Scientist: The target is a YhcH/YjgK/YiaL family protein, with this sequence: MYLGHLHHHNLPLPAAIETALDYLRSTDFSKMEIGRYPIDGEQMFALVQTPITQTWESGKPEFHARYIDIQYLLEGEELIGYAIANDTLTKTHDQLAERDIAFVAPISDESRLYLKPGMFAIFYPGELHKPCRAVNEPMRIKKVVIKIAKNQLNSLTAT

The starting minibinder, our first template, is: QSYEYYLKQFDELFSFLEKHRKKLSKKHKLLLEAYEEDYKYLKKHPELFDDFKDQYEESIEALAKMVKDFIKAN

Backbone model:
């Protein structure tokens, strides 16, 4: 997991992740509709979302096996729960094969990541996250989730 | 859960809440308007269902809670 701000100096990140951050810096999302936008076919794409944040308690911790998440906040305020990867947890709903997502039972020692506009959080495969939680009351936010196929971390110019 | 299942859930929840719209709180009216965007998007873009499925499920759960709270209060 990495927590940063798009317009601040961050620690050096893998080249594929820096490509995704450069996409965020160079794209005007203010007039983009909700949707799925390819950056590099299925290897890298953006989901532009306007969800409504929900109570902390209603959230379901999730993880991915094939893709890295960059969760970038454009508008509003968001809490994202985080926990270290733990393969001993019982999956409450397993859709890894068909949708690259699985859910686990509530975790008592989640870290709360507080995001403001311009901030992003990176979740690697296996890392537990509980996104789109309300800071105070449920509210509409605007966010971009970039999905990066994990094999892109091992490449400078190839798959 | 299939696309048709989620569409049916939205249809039923919105049918109930729209029928009782005048009795909803100002906060619930604003949330209903916000969730209507998910309902419209689901209908307009069935090909993106899998990409947004988890957002739709949370929206359905929130709308179901609004219905439950409304019935309990009225």
């Amino acid at each position: 997991m990495y927590l940063g701000h798009l317009h601040h100096h961050n620690l050096p990140l893998p080249a594929a992740i820096e490509t995704a951050l450069d996409y965020l810096r160079s794209t005007d999302f203010s007039k983009m509709e909700i949707g799925r936008y390819p950056i590099d076919g299925e290897q890298m794409f953006a989901l532009v979302q306007t969800p409504i944040t929900q109570t902390w308690e209603s959230g379901k911790p999730e993880f991915h096996a094939r893709y890295i998440d960059i969760q970038y906040l454009l508008e509003g305020e968001e809490l994202i729960g985080y926990a270290i990867a733990n393969d001993t947890l019982t999956k409450t709903h397993d859709q890894l094969a068909e949708r690259d997502i699985a859910f686990v039972a509530p975790i008592s020692d989640e870290s709360r990541l507080y995001l403001k506009p311009g901030m992003f959080a990176i979740f690697y495969p296996g890392e537990l996250h509980k996104p789109c939680r309300a800071v105070n009351e449920p509210m509409r936010i605007k966010k971009v989730v970039i999905k990066i196929a994990k094999n892109q971390l091992n490449s400078l110019t190839a798959t | 859960q299939s696309y048709e299942y989620y569409l049916k859930q939205f249809d039923e929840l919105f049918s109930f809440l729209e029928k009782h719209r005048k009795k909803l709180s100002k906060k619930h009216k604003l949330l209903l308007e916000a969730y209507e965007e998910d309902y419209k998007y689901l209908k307009k873009h069935p090909e993106l269902f899998d990409d947004f499925k988890d957002q739709y499920e949370e929206s359905i759960e929130a709308l179901a809670k609004m219905v439950k709270d409304f019935i309990k209060a009225n």

All structures and outcomes here are computed predictions, not measurements.

The first variant swaps the binder's A to K at position 34 and E to M at position 61. A34 rests on target I52 and has a backbone hydrogen bond to target R140, while E61 forms a salt bridge with target K60. If these were the only differences from the template, would predicted binding remain the same?

Colleague: No, it would be expected to decrease, so the template stays. Binder K34 keeps both of alanine's contacts, but M61 only grazes target K60. Losing that charge pair is a plausible cause, though the two swaps cannot be separated.

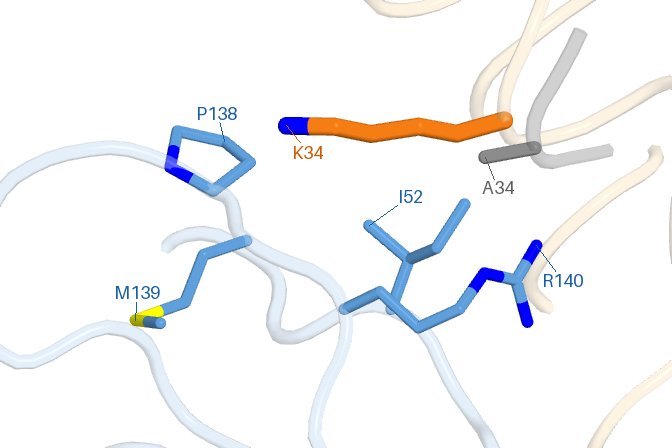
A to K at position 34, with the old side chain gray, the new one orange, and target residues including I52 and R140 blue. Here and below, any dashes link polar atoms that lie close in one sampled model; some don't hold up in repeat predictions, and the text doesn't count them.

Scientist: Next are F to R at position 52 and E to R at position 57, in the binder's third helix. F52 lies against target I34 and G35, and E57 pairs with target K60. Do the predictions have these swaps favouring binding or disfavouring it?

Colleague: Disfavouring it, strongly. Binder R52 keeps only the I34 contact, R57 puts a positive charge beside target K60, and binder D51 loses its bridge to target R36. Two arginines probably suit this partly greasy, positively charged surface poorly.

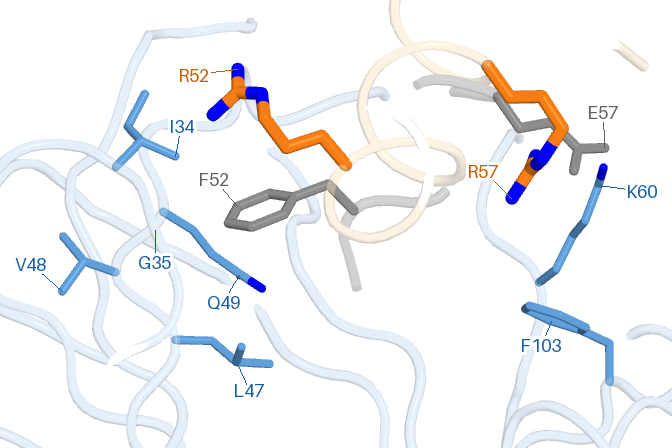
F to R at position 52 and E to R at position 57, with target I34, G35 and K60.

Scientist: Take L to F at position 48 and E to Q at position 58. Binder L48 leans on target R36, and E58 bridges to target R133. Is this variant predicted to improve on the template?

Colleague: No, it is a large step backward. F48 still meets target R36, but Q58 only brushes target I52, C132 and R133, and binder Y41 loses a hydrogen bond. Glutamine has glutamate's size without its charge, so I suspect the missing salt bridge.

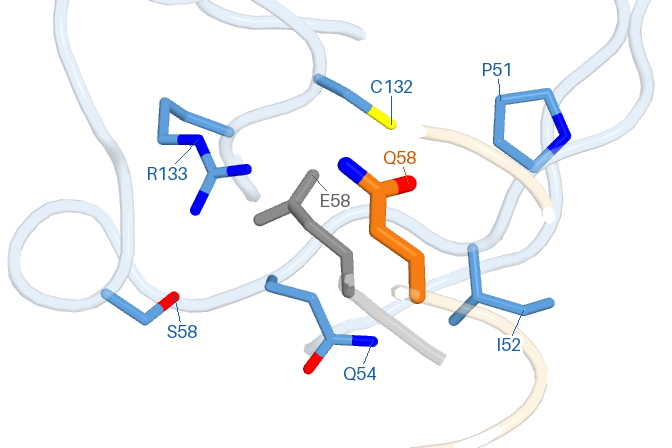
E to Q at position 58, with target I52, C132 and R133.

Scientist: Now Y to F at position 41 and K to I at position 53. Binder Y41 touches target I34 and hydrogen-bonds to its backbone; K53 sits against the similarly charged target R99. How would you describe the predicted impact on binding?

Colleague: Negligible, most likely, and neither swap is kept. F41 stays on target I34 without the hydrogen bond, and I53 stays on target R99 without the repulsion. Binder D54 also ends up near the like charge of target E62. Small gains and losses may cancel.

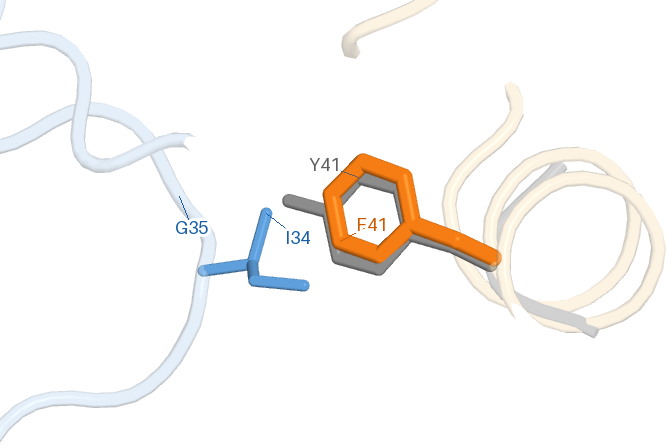
Y to F at position 41, with target I34 and G35.

Scientist: Binder L31 only skims target I52 and P138, while L48 contacts target R36. What's the likely effect of L to N at position 31 with L to E at position 48?

Colleague: Likely no real change in predicted binding, so the template stands. N31 settles against target I52, and E48 remains against target R36 without forming a salt bridge. Neither leucine seems essential, perhaps because polar side chains can supply similar contact.

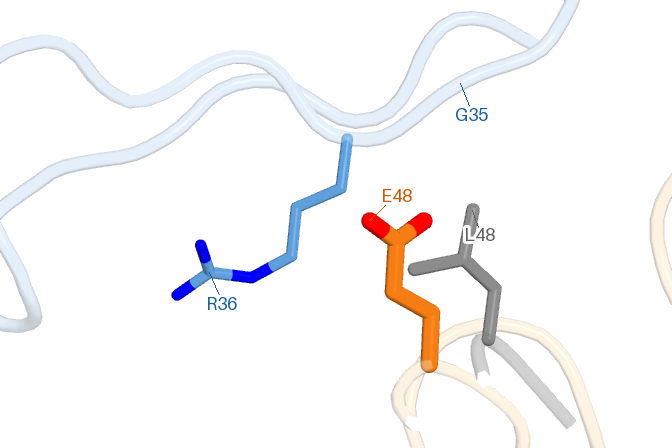
L to E at position 48, with target G35 and R36.

Scientist: Consider L to I at position 31, that lightly touching leucine, and D to N at position 51. Binder D51 bridges to target R36 and touches target L47. Would this be considered affinity-maturing in the predictions?

Colleague: No, it sharply erodes predicted affinity. I31 remains marginal, while N51 keeps target L47 but loses the bridge. A new pairing of binder K44 with target E33 does not compensate. Since asparagine nearly matches aspartate in shape, the lost charge is the likelier cause.

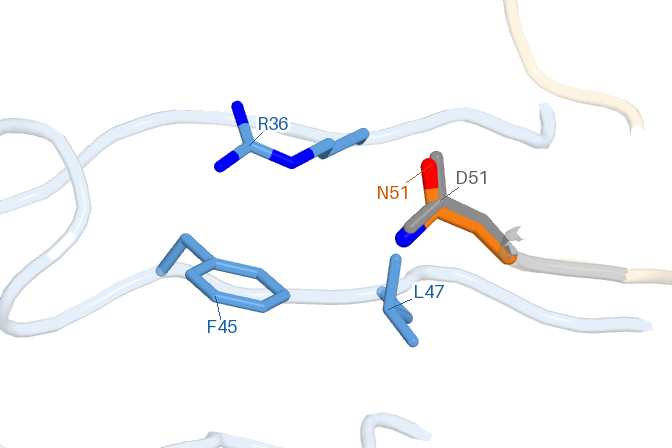
D to N at position 51, with target R36, F45 and L47.

Scientist: Y to F at position 41 returns, now with E to Q at position 57. The tyrosine touches and hydrogen-bonds to target I34, and the glutamate pairs with target K60. With only these differences, would modelled binding remain the same?

Colleague: No, it would be expected to increase, and this becomes the template. F41 keeps its contact with target I34, Q57 has no lasting partner, and binder F52 reaches target Q49. The bridge from position 57 appears dispensable, but the contacts do not explain the gain.

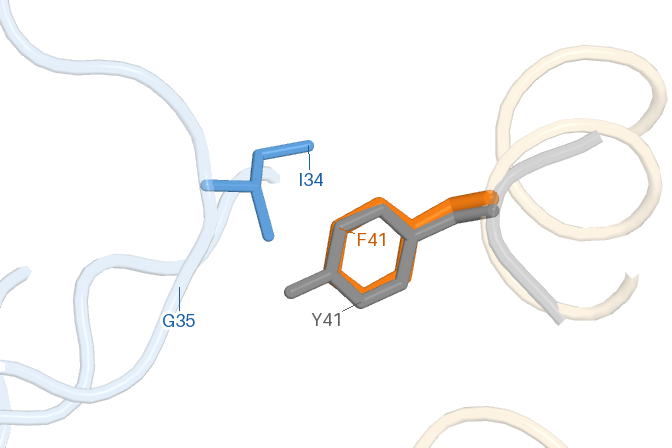
Y to F at position 41, beside target I34 and G35.

Scientist: On that template come D to T at position 38, in the second helix, and H to K at position 45, in the following loop. Neither old residue steadily touches the target. Is the pair predicted to favour binding or disfavour it?

Colleague: To favour it, and both carry forward. T38 just grazes target I52, and K45 has no steady contact. Elsewhere, binder K44 pairs with target E33 and binder L48 meets target G35, so the benefit may be indirect, through how the loop sits.

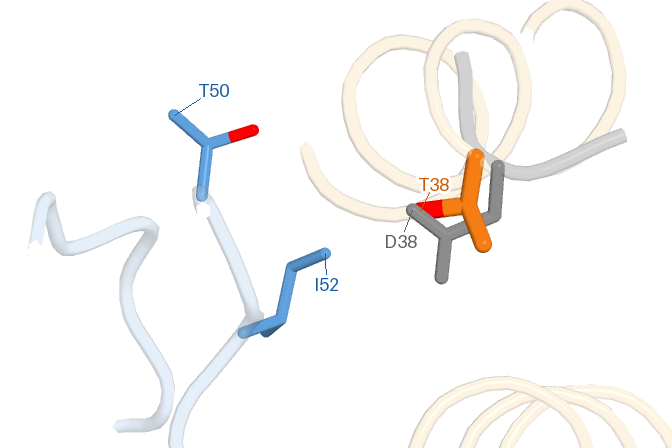
D to T at position 38, with target T50 and I52.

Scientist: Then L to K at position 30 and F to Q at position 41. Binder L30 has no stable target contact, and F41 rests on target I34. Is this variant predicted to be an improvement?

Colleague: Yes, an improvement, and it is the new template. K30 also lacks a partner, while Q41 keeps target I34 and hydrogen-bonds to target T50. Binder K45 now takes over the bridge to target E33 and bonds to the backbone of target I34. This polar network may help, though neither swap earns credit alone.

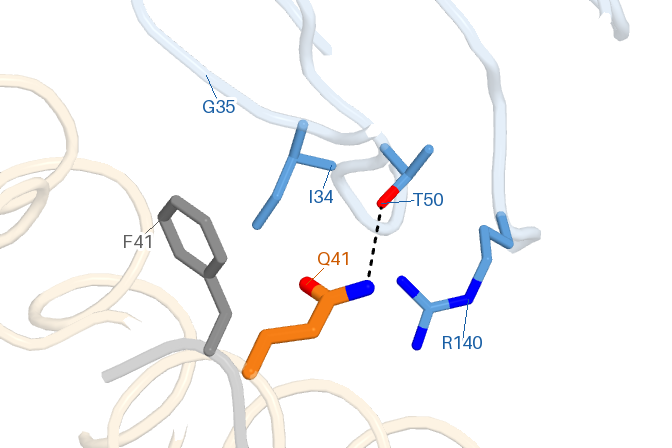
F to Q at position 41, with target I34, G35 and T50.

Scientist: Binder L48 now lies on target I34 and G35, and Q55 on target P51. How would you describe the modelled impact of L to I at position 48 with Q to W at position 55?

Colleague: Negative, most likely. I48 keeps leucine's contacts and W55 spreads across target Q49, T50 and P51, but binder Q41 and K45 lose their hydrogen bonds. The bulky ring may shift the binder enough to outweigh its extra contact.

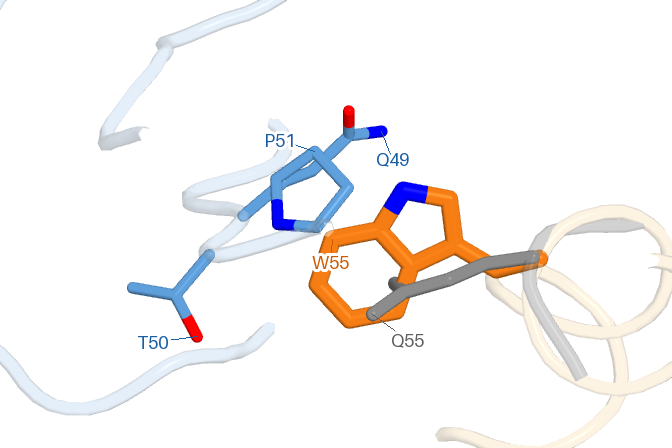
Q to W at position 55, with target Q49, T50 and P51.

Scientist: What's the likely effect of H to N at position 20 and A to L at position 34? Binder H20, in the first helix, has no steady partner; A34 contacts target I52 and R140.

Colleague: Likely no real change in computed binding, so neither is adopted. N20 stays uninvolved, and L34 preserves alanine's contacts, suggesting room for a larger side chain. Binder K27 loses its bridge to target E137 without evident net cost.

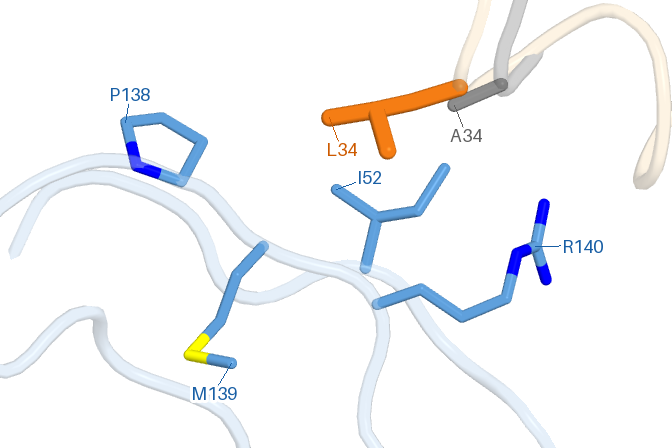
A to L at position 34, with target I52, P138 and R140.

Scientist: Next, Q to E at position 41 and D to E at position 50. Binder Q41 touches target I34 and bonds to target T50, while D50 hardly reaches target R99. Would this be expected to mature affinity?

Colleague: No, predicted affinity stays flat, and the template is unchanged. E41 keeps target I34 but loses the hydrogen bond, and E50 remains peripheral. That suggests the bond to target T50 is not crucial by itself.

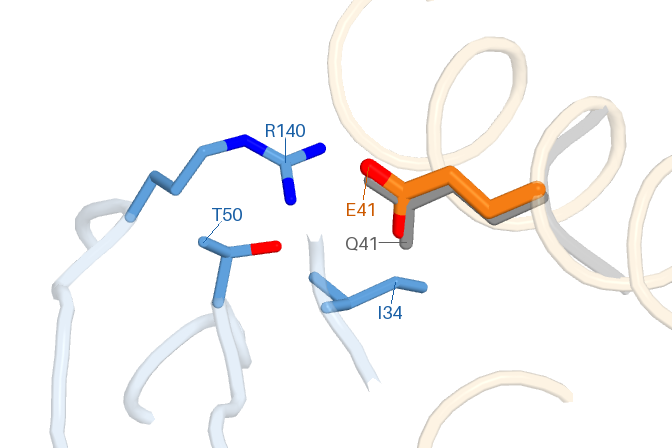
Q to E at position 41, with target I34, T50 and R140.

Scientist: Binder K27 bridges to target E137, and E37 brushes target R140. If K to Q at position 27 and E to M at position 37 were the only differences, would predicted binding hold steady?

Colleague: No, it would be expected to fall. Q27 replaces the bridge with a hydrogen bond, M37 lies against target R140, and binder F52 loses target L47. Removing an acid near R140 may hurt. The lost bridge is a doubtful explanation alone, since an earlier variant tolerates its absence.

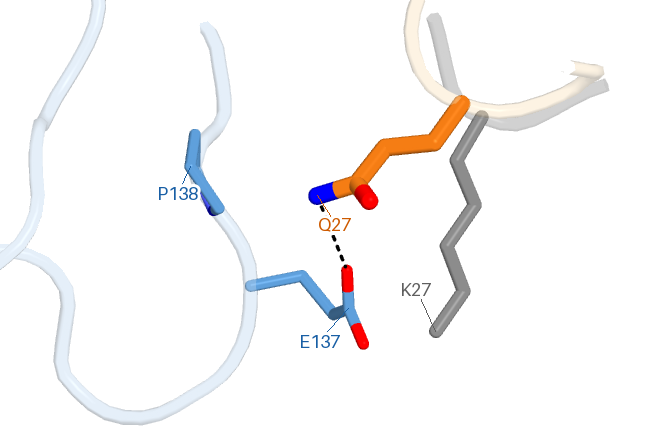
K to Q at position 27, with target E137 and P138.

Scientist: Now D to W at position 54 and E to P at position 58. Binder D54 pairs with target R99; binder E58 pairs with target R133 and touches target Q54. Does this favour or disfavour modelled binding?

Colleague: It disfavours it heavily. W54 covers target Q49, P51 and C132, and P58 still touches target Q54, but both salt bridges disappear. Proline, lacking a backbone amide hydrogen, may also distort the third helix.

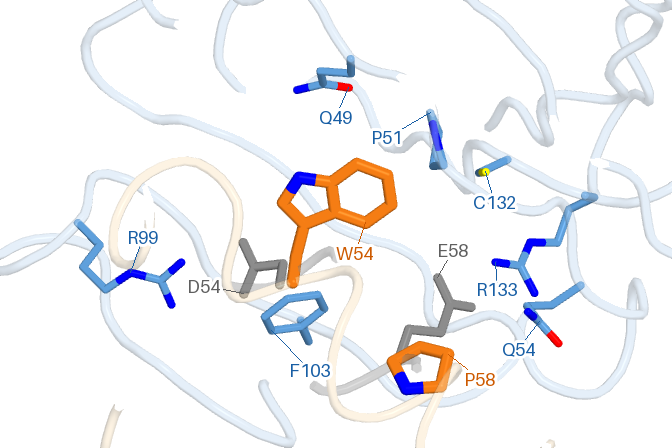
D to W at position 54 and E to P at position 58, with target P51, Q54, R99 and R133.

Scientist: Another variant has Y to H at position 35 and E to K at position 61. Binder Y35 rests on target I52 and hydrogen-bonds to target Q54, while E61 pairs with target K60. Is it predicted to beat the template?

Colleague: No, it is a long step backward. H35 keeps target I52 but loses the hydrogen bond, and K61 faces target K60 with a like charge. Turning attraction into repulsion probably hurts, and the shorter ring may contribute.

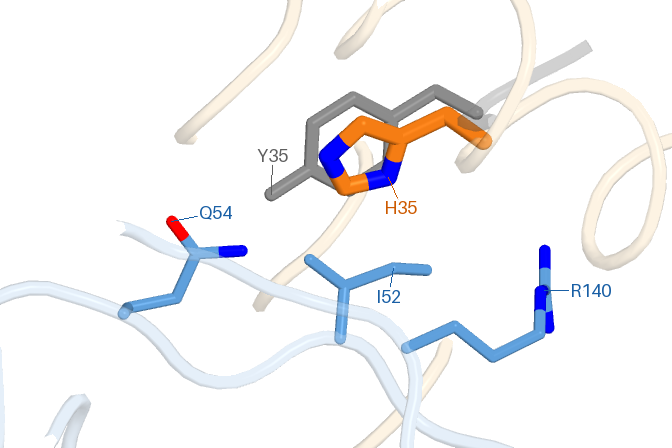
Y to H at position 35, with target I52, Q54 and R140.

Scientist: In this template, binder T38 hydrogen-bonds to target R140, and Q55 sits on target P51. How would you describe the predicted impact of T to D at position 38 with Q to N at position 55?

Colleague: Negative, most likely. D38 gains a salt bridge to target R140, but N55 trades target P51 for a hydrogen bond to target Q49. Binder Q41 loses target T50, and binder F52 loses target L47. The new polar contacts may not repay the poorer fit.

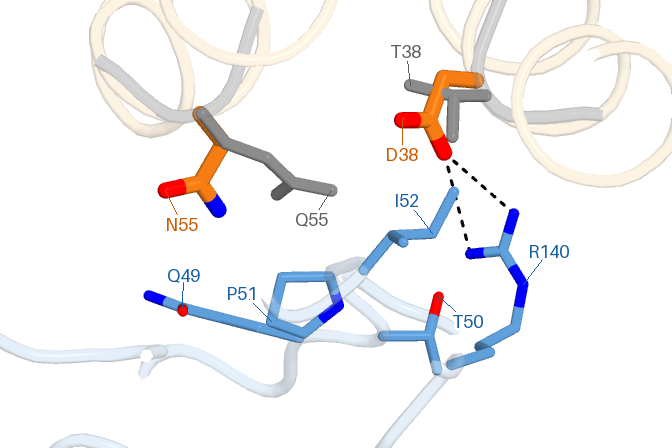
T to D at position 38 and Q to N at position 55, with target Q49, P51 and R140.

Scientist: What's the likely effect of D to V at position 51 and E to V at position 58? These binder acids bridge to target R36 and R133, and touch target L47 and Q54, respectively.

Colleague: Likely a large loss in predicted binding. V51 scarcely reaches its neighbours, and V58 retains only target Q54. Short, uncharged valines cannot pair with arginines, which fits the other poor outcomes when either acid is replaced.

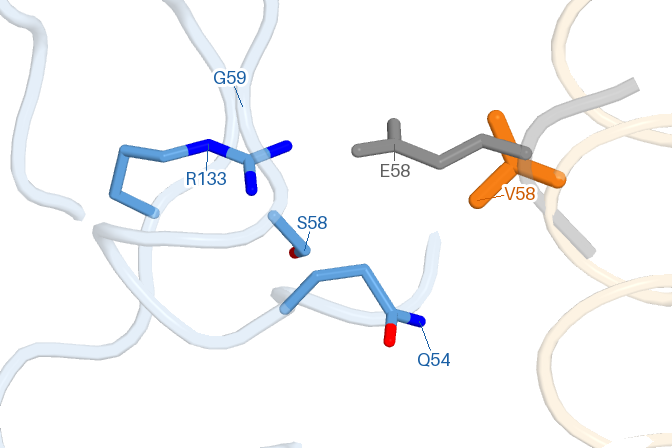
E to V at position 58, with target Q54 and R133.

Scientist: Which design comes out best overall?

Colleague: The current template, predicted to bind far better than the start, with a confidently modelled interface. It carries L to K at position 30, D to T at position 38, Y to Q at position 41, H to K at position 45 and E to Q at position 57.

Its sequence is: QSYEYYLKQFDELFSFLEKHRKKLSKKHKKLLEAYEETYKQLKKKPELFDDFKDQYQESIEALAKMVKDFIKAN

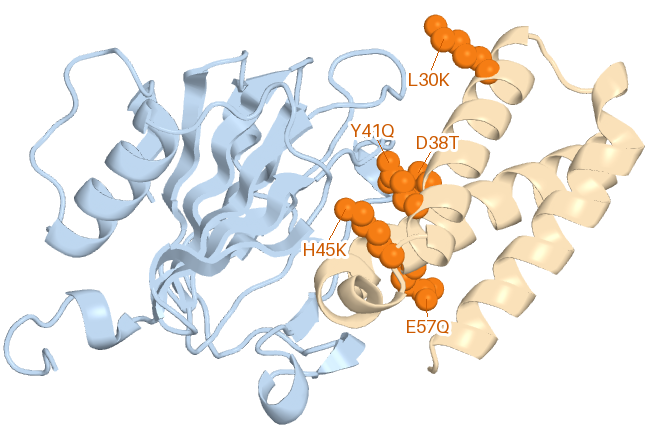
The final complex, with the target pale blue, the binder pale orange, and side chains that differ from the start as orange spheres.

Scientist: So what does this target want from a binder?

Colleague: The predictions favour acids along the third helix facing the target's positive charges. The case is strongest for binder D51 against target R36 and binder E58 against target R133, followed by binder E61 and D54 against target K60 and R99. Because the swaps come in pairs, these assignments remain inferences.

They also favour keeping the binder's aromatic F52 over target I34, G35, L47 and Q49, its Y35 against target I52 and Q54, and its Q55 on target P51. Around the loop, the best design uses polar partners: binder T38 for target R140, Q41 for target I34 and T50, and K45 for target E33. Binder positions 31, 34, 41 and 48 appear to accept some variety, and position 57 needs no acid.

The predictions argue against positive charges facing target K60, proline within the third helix, and tryptophans that add contact at the expense of existing salt bridges and hydrogen bonds.